Q: The target is an ASCH domain-containing protein: MEYRVRAKFVLKKLPAFYQVLVDGTVANQKPDGAEIVSSMKQAKITGPDTIEWFETCYCPSPLKHERETVYDEYLENIETDLVQERGEIEGDSFWSFLEIHSKT

The starting design is a 77-residue minibinder: QSAFEELVNMMIYIIEEYLGEYDEEFEEEMEEEVRSAETVEDLVNAFEELIEVLPSYTDDVEFYEKQFEKRLKKAQQ

How does it sit on the target?

A: All structures and outcomes here are predictions, with no affinity measurements behind them. From the binder's first helix, Asn9 and Met10 lie against target Tyr58, Tyr13 spans target Pro31, Tyr58 and Cys59, and Glu16 meets target Pro31 and forms a salt bridge with Lys30. Binder Asp60, in a loop, and Tyr64, in the fourth helix, touch target Pro60. That helix also sets Phe63 against target Met1, Cys59 and Pro60, and Arg71 against target Tyr58. This design is the initial reference.

Q: What happens with the binder swaps Glu16 to Ile, Glu17 to Phe and Tyr64 to Met?

A: Predicted binding is weaker. Glu16's salt bridge to target Lys30 becomes impossible, and Tyr64's ring is taken from target Pro60, whereas Glu17 only grazes the target to begin with. The mutant has no reliable placement, so its contacts are unknown.

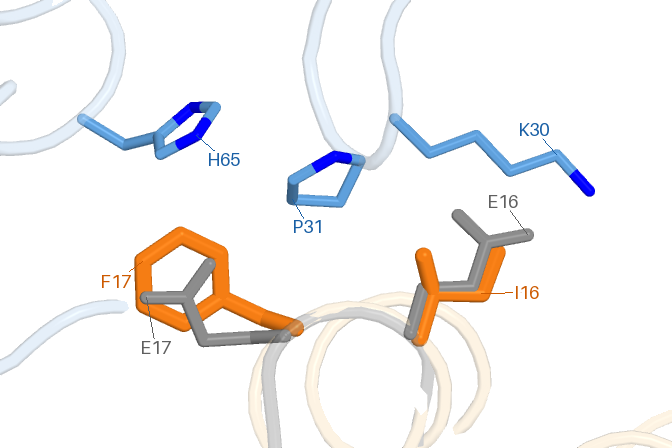
Glu16 to Ile and Glu17 to Phe, overlaid on the reference pose, with old side chains gray, new ones orange, and target Lys30, Pro31 and His65 blue. Throughout, dashed lines are the polar contacts of just the one model drawn; only those that persist from model to model count as bonds in the text.

Q: What about Glu16 to Tyr, Glu17 to Ser and Phe63 to Leu?

A: This set is predicted to destabilize the complex, and the docking is uncertain. The charge facing target Lys30 disappears, and leucine may cover target Met1, Cys59 and Pro60 less fully than a flat ring.

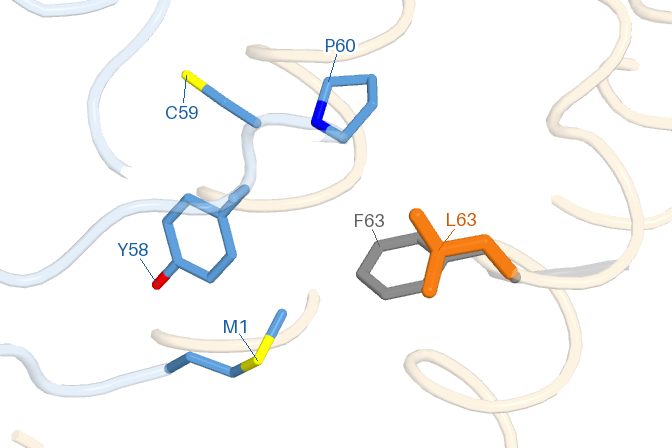
Phe63 to Leu beside target Met1, Tyr58, Cys59 and Pro60.

Q: And Glu6 to Asp, Glu16 to Gln and Met30 to Leu?

A: Predicted binding is stronger, and this mutant becomes the reference. Where Glu6 only brushes target Tyr58, the shorter Asp6 hydrogen-bonds to it. Gln16 stays against target Lys30 and Pro31 without the salt bridge, which therefore seems dispensable. Binder position 30, in the second helix, makes no lasting contact either way. The hydrogen bond may explain the gain, but no swap is isolated.

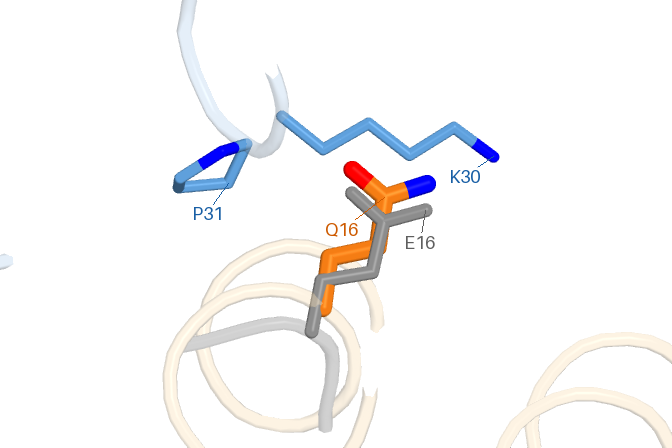
Glu16 to Gln beside target Lys30 and Pro31.

Q: How do Tyr13 to Leu, Gln16 to Phe and Phe63 to Leu fare?

A: They are predicted to be severely damaging, and no trustworthy pose emerges. The rings covering target Pro31, Tyr58, Cys59, Pro60 and Met1 go together, while a bulky ring replaces the amide beside target Lys30. Lost aromatic packing is a plausible cause.

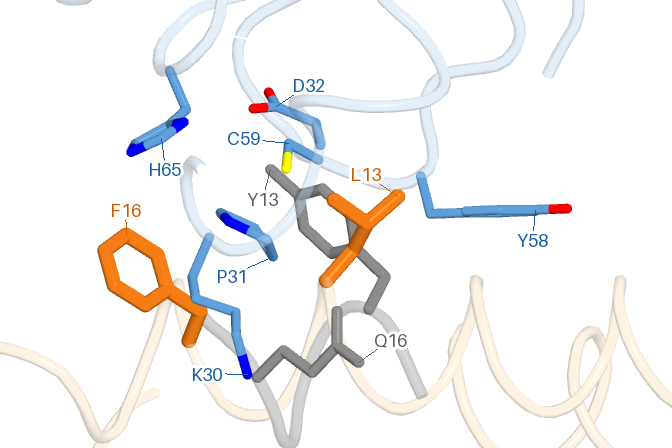
Tyr13 to Leu and Gln16 to Phe near target Lys30, Pro31, Tyr58 and Cys59.

Q: What does Glu17 to Leu do alone?

A: It is predicted to stabilize the complex and is carried forward. In the reference, this first-helix glutamate rests on target Pro31; leucine keeps that contact and adds target His65. A nonpolar side chain probably suits those ring surfaces better than a carboxylate, which is costly to shield from water.

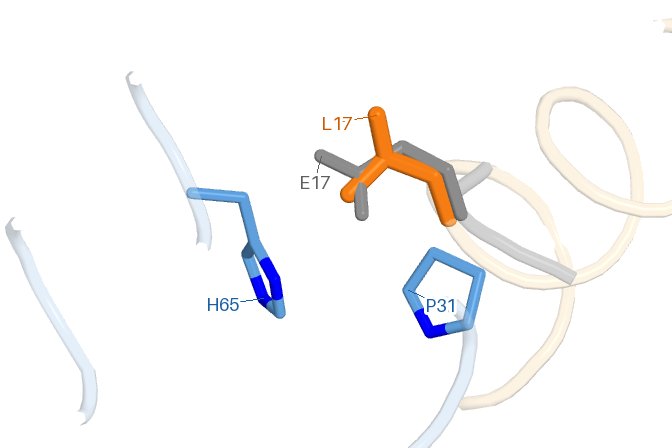
Glu17 to Leu beside target Pro31 and His65.

Q: What about Leu17 to Glu, Val61 to Pro and Arg71 to Lys?

A: Predicted binding is much weaker, and the binder cannot be placed with confidence. The helpful leucine at target Pro31 and His65 is gone, and proline may distort the fourth helix, although Val61 has no regular target contact. Lysine's effect at target Tyr58 cannot be separated out.

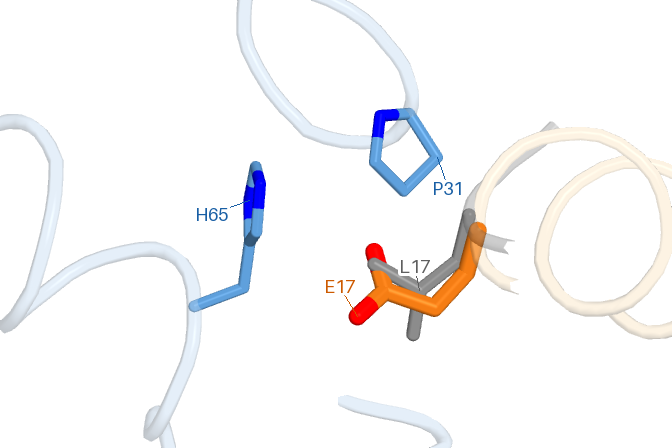
Leu17 to Glu beside target Pro31 and His65.

Q: And Met10 to Ile, Leu17 to Met and Gln67 to Phe?

A: The combination is predicted to be strongly deleterious. Ile10 and Met17 keep their predecessors' partners, and Phe67, in the fourth helix, presses on target Met1 and Tyr58 where glutamine only skims Met1. However, binder Asp6 and Arg71 lose their hold on target Tyr58, perhaps through crowding.

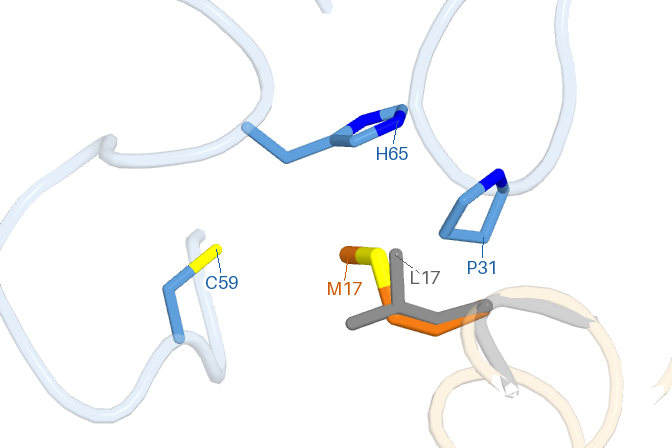
Leu17 to Met near target Pro31, Cys59 and His65.

Q: What comes of Leu17 to Ser, Phe63 to Trp and Arg71 to Tyr?

A: This mutant is predicted to destabilize the complex. Trp63 adds contact with target Tyr58, and Tyr71 stays on that residue while hydrogen-bonding to the target's Met1 backbone. Small, polar Ser17, though, loses target His65 and scarcely reaches Pro31, which may outweigh those additions.

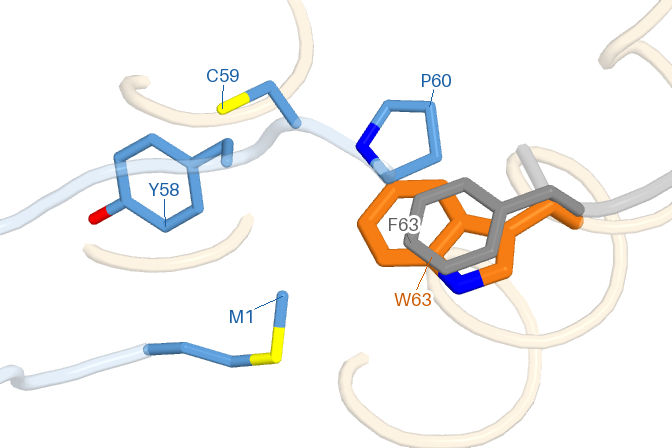
Phe63 to Trp beside target Met1, Tyr58, Cys59 and Pro60.

Q: How about Met10 to Leu, Phe63 to Ile and Tyr64 to Trp?

A: Predicted binding is far weaker, with no dependable pose. Met10 lies on target Tyr58 in the reference, and both aromatics meet target Pro60. A branched isoleucine and a larger tryptophan may fit poorly around that rigid proline.

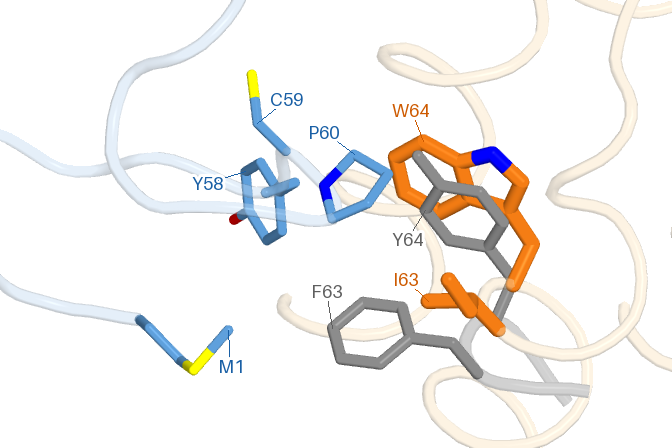
Phe63 to Ile and Tyr64 to Trp near target Met1, Tyr58, Cys59 and Pro60.

Q: And Met10 to Ile, Leu17 to Trp and Arg71 to Tyr?

A: Together they are predicted to be highly damaging. Each position keeps its partners, and hydrogen bonds appear from Tyr71 to the target's Met1 backbone and from binder Gln1 to target Tyr58. The contacts do not explain the loss.

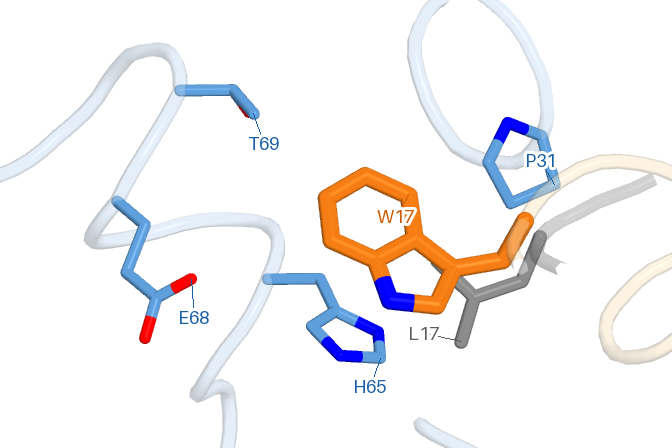
Leu17 to Trp near target Pro31, His65, Glu68 and Thr69.

Q: What about Tyr13 to Phe, Lys70 to Ile and Arg71 to Lys?

A: These swaps are predicted to be advantageous and enter the reference. Phe13 covers target Pro31, Tyr58 and Cys59 as tyrosine does, suggesting the hydroxyl is unnecessary. Lys71 still leans on target Tyr58, and its neighbour at 70 stays off the interface. No new contact accounts for the gain.

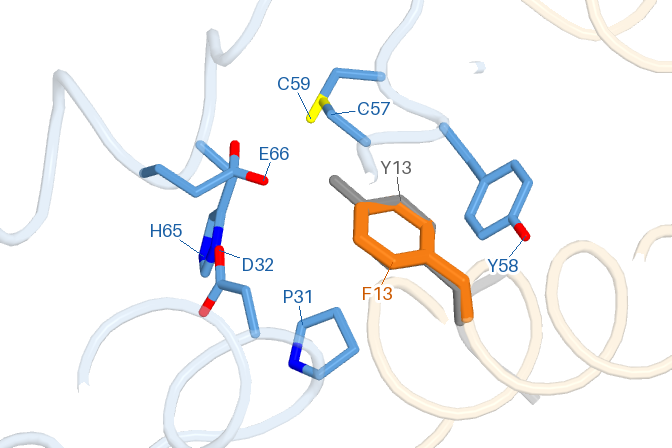
Tyr13 to Phe near target Pro31, Tyr58 and Cys59.

Q: How do Phe13 to Tyr, Leu17 to Tyr and Val44 to Thr fare?

A: They are predicted to be deleterious. Position 13 keeps its partners, Tyr17 adds target Cys59, and position 44, in the third helix, remains without stable target contact. The added hydroxyls might sit poorly in nonpolar surroundings, but the contacts leave that open.

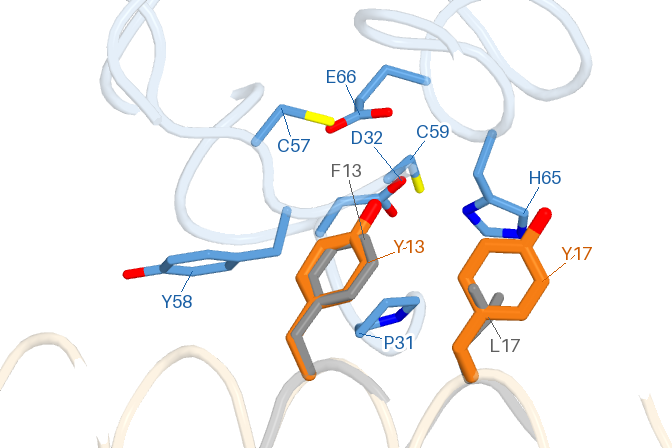
Phe13 to Tyr and Leu17 to Tyr near target Pro31, Tyr58, Cys59 and His65.

Q: And Leu19 to Ile, Glu32 to Ala and Glu65 to Lys?

A: The set is predicted to be beneficial and gives a new reference. These binder positions, in the first, second and fourth helices, do not consistently touch the target before or after. Elsewhere, binder Glu27 gains a salt bridge with target Lys30, Gln1 hydrogen-bonds to target Tyr58, and Tyr64 bonds to that residue's backbone. The effect seems indirect, perhaps through helix packing or charge balance.

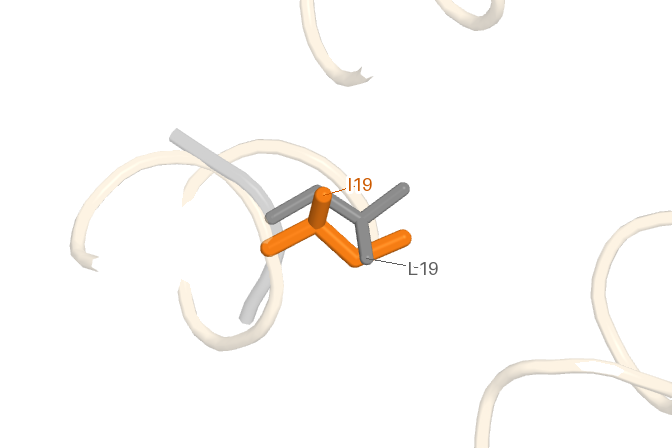
Leu19 to Ile, with no target residue near enough to draw.

Q: What happens with Leu17 to Phe, Asp60 to Asn and Phe63 to His?

A: Predicted binding is much weaker. Phe17 and Asn60 preserve the existing contacts, but His63 keeps only target Pro60, losing Met1 and Cys59. Binder Glu27's salt bridge also goes. A smaller, more polar ring may be a poor match for those sulfur-containing side chains.

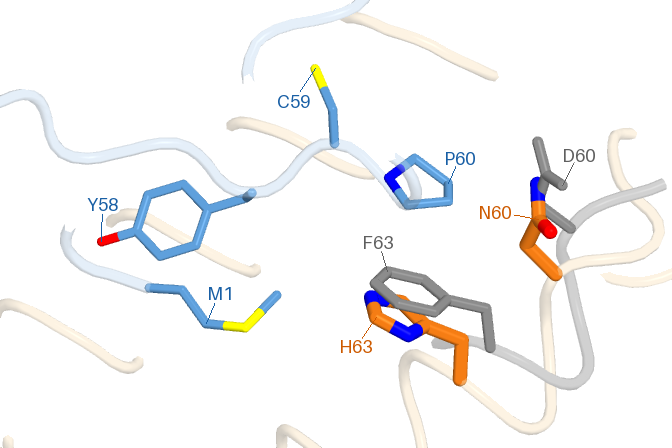
Phe63 to His and Asp60 to Asn near target Met1, Tyr58, Cys59 and Pro60.

Q: What about Asp60 to Asn, Phe63 to Glu and Tyr64 to Met?

A: They are predicted to destabilize the complex greatly. The binder shifts: Asn60 only grazes the target, Glu63 retains just target Met1, and Met64 moves from target Pro60 onto Tyr58, without the backbone hydrogen bond. Binder Phe13, Leu17 and Tyr18 find new contacts, but Gln1, Asp6 and Asn9 leave target Tyr58. Placing a charge on a nonpolar patch may drive the rearrangement.

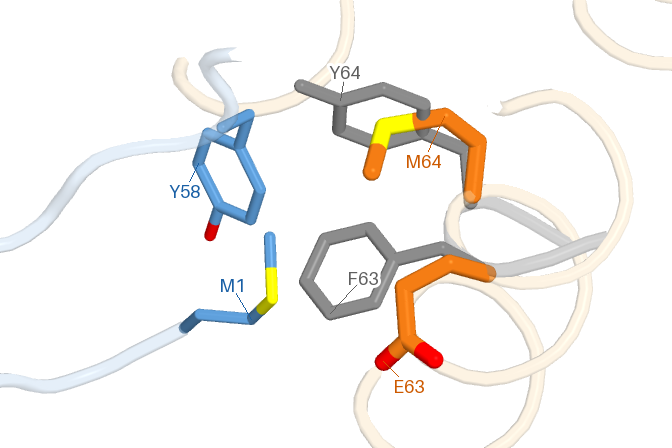
Phe63 to Glu and Tyr64 to Met near target Met1 and Tyr58, with the old binder overlaid on the new pose.

Q: And Leu17 to Ile, Glu27 to Asn and Asp60 to Pro?

A: That combination is predicted to be very damaging. Ile17 still meets target Pro31 and His65, but uncharged Asn27 loses the salt bridge to target Lys30, and the binder's new loop proline gives up contact with target Pro60. Either loss could contribute, as could isoleucine's different shape.

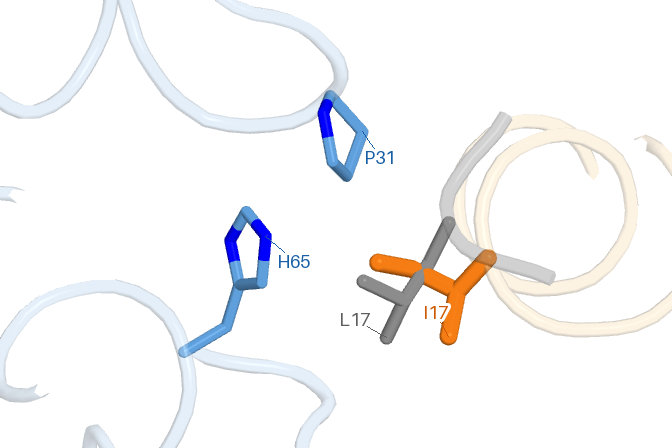
Leu17 to Ile beside target Pro31 and His65.

Q: Which design comes out best overall?

A: The reference that gains Ile19, Ala32 and Lys65, on top of Asp6, Phe13, Gln16, Leu17, Leu30, Ile70 and Lys71. Its interface is confidently modelled, and predicted binding is far stronger than at the start.

Its sequence is: QSAFEDLVNMMIFIIQLYIGEYDEEFEEELEAEVRSAETVEDLVNAFEELIEVLPSYTDDVEFYKKQFEIKLKKAQQ

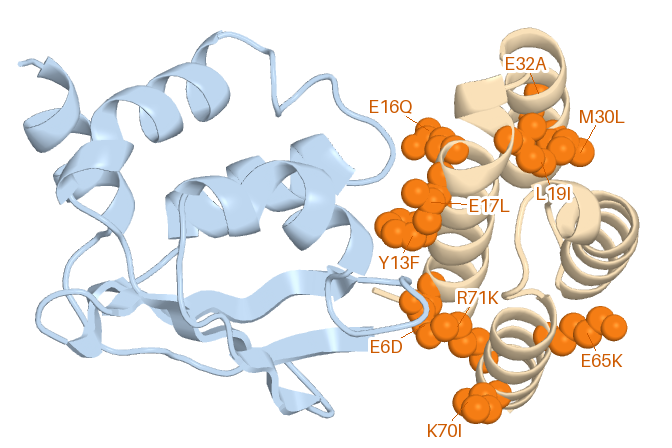
The final complex, with the target pale blue, the binder pale orange and side chains that differ from the start as orange spheres.

Q: What does this target want from a binder?

A: The predictions favor nonpolar cover for its loops: phenylalanine at binder position 13 over target Pro31, Tyr58 and Cys59, leucine at 17 against target Pro31 and His65, and phenylalanine at 63 over target Met1, Cys59 and Pro60. Around target Tyr58, they favor packing from binder Asn9, Met10 and Lys71, with hydrogen bonds from Gln1, Asp6 and Tyr64. Binder Asp60 and Tyr64 flank target Pro60, while Gln16 and acidic Glu27 attend to target Lys30.

They disfavor mutants that replace binder Phe63 or Met10, put polar or bulky residues at 17, or introduce proline at 60 or 61. Only Glu17 to Leu is tested alone, so the other preferences are inferred from combinations, and extra contacts do not by themselves mean stronger predicted binding.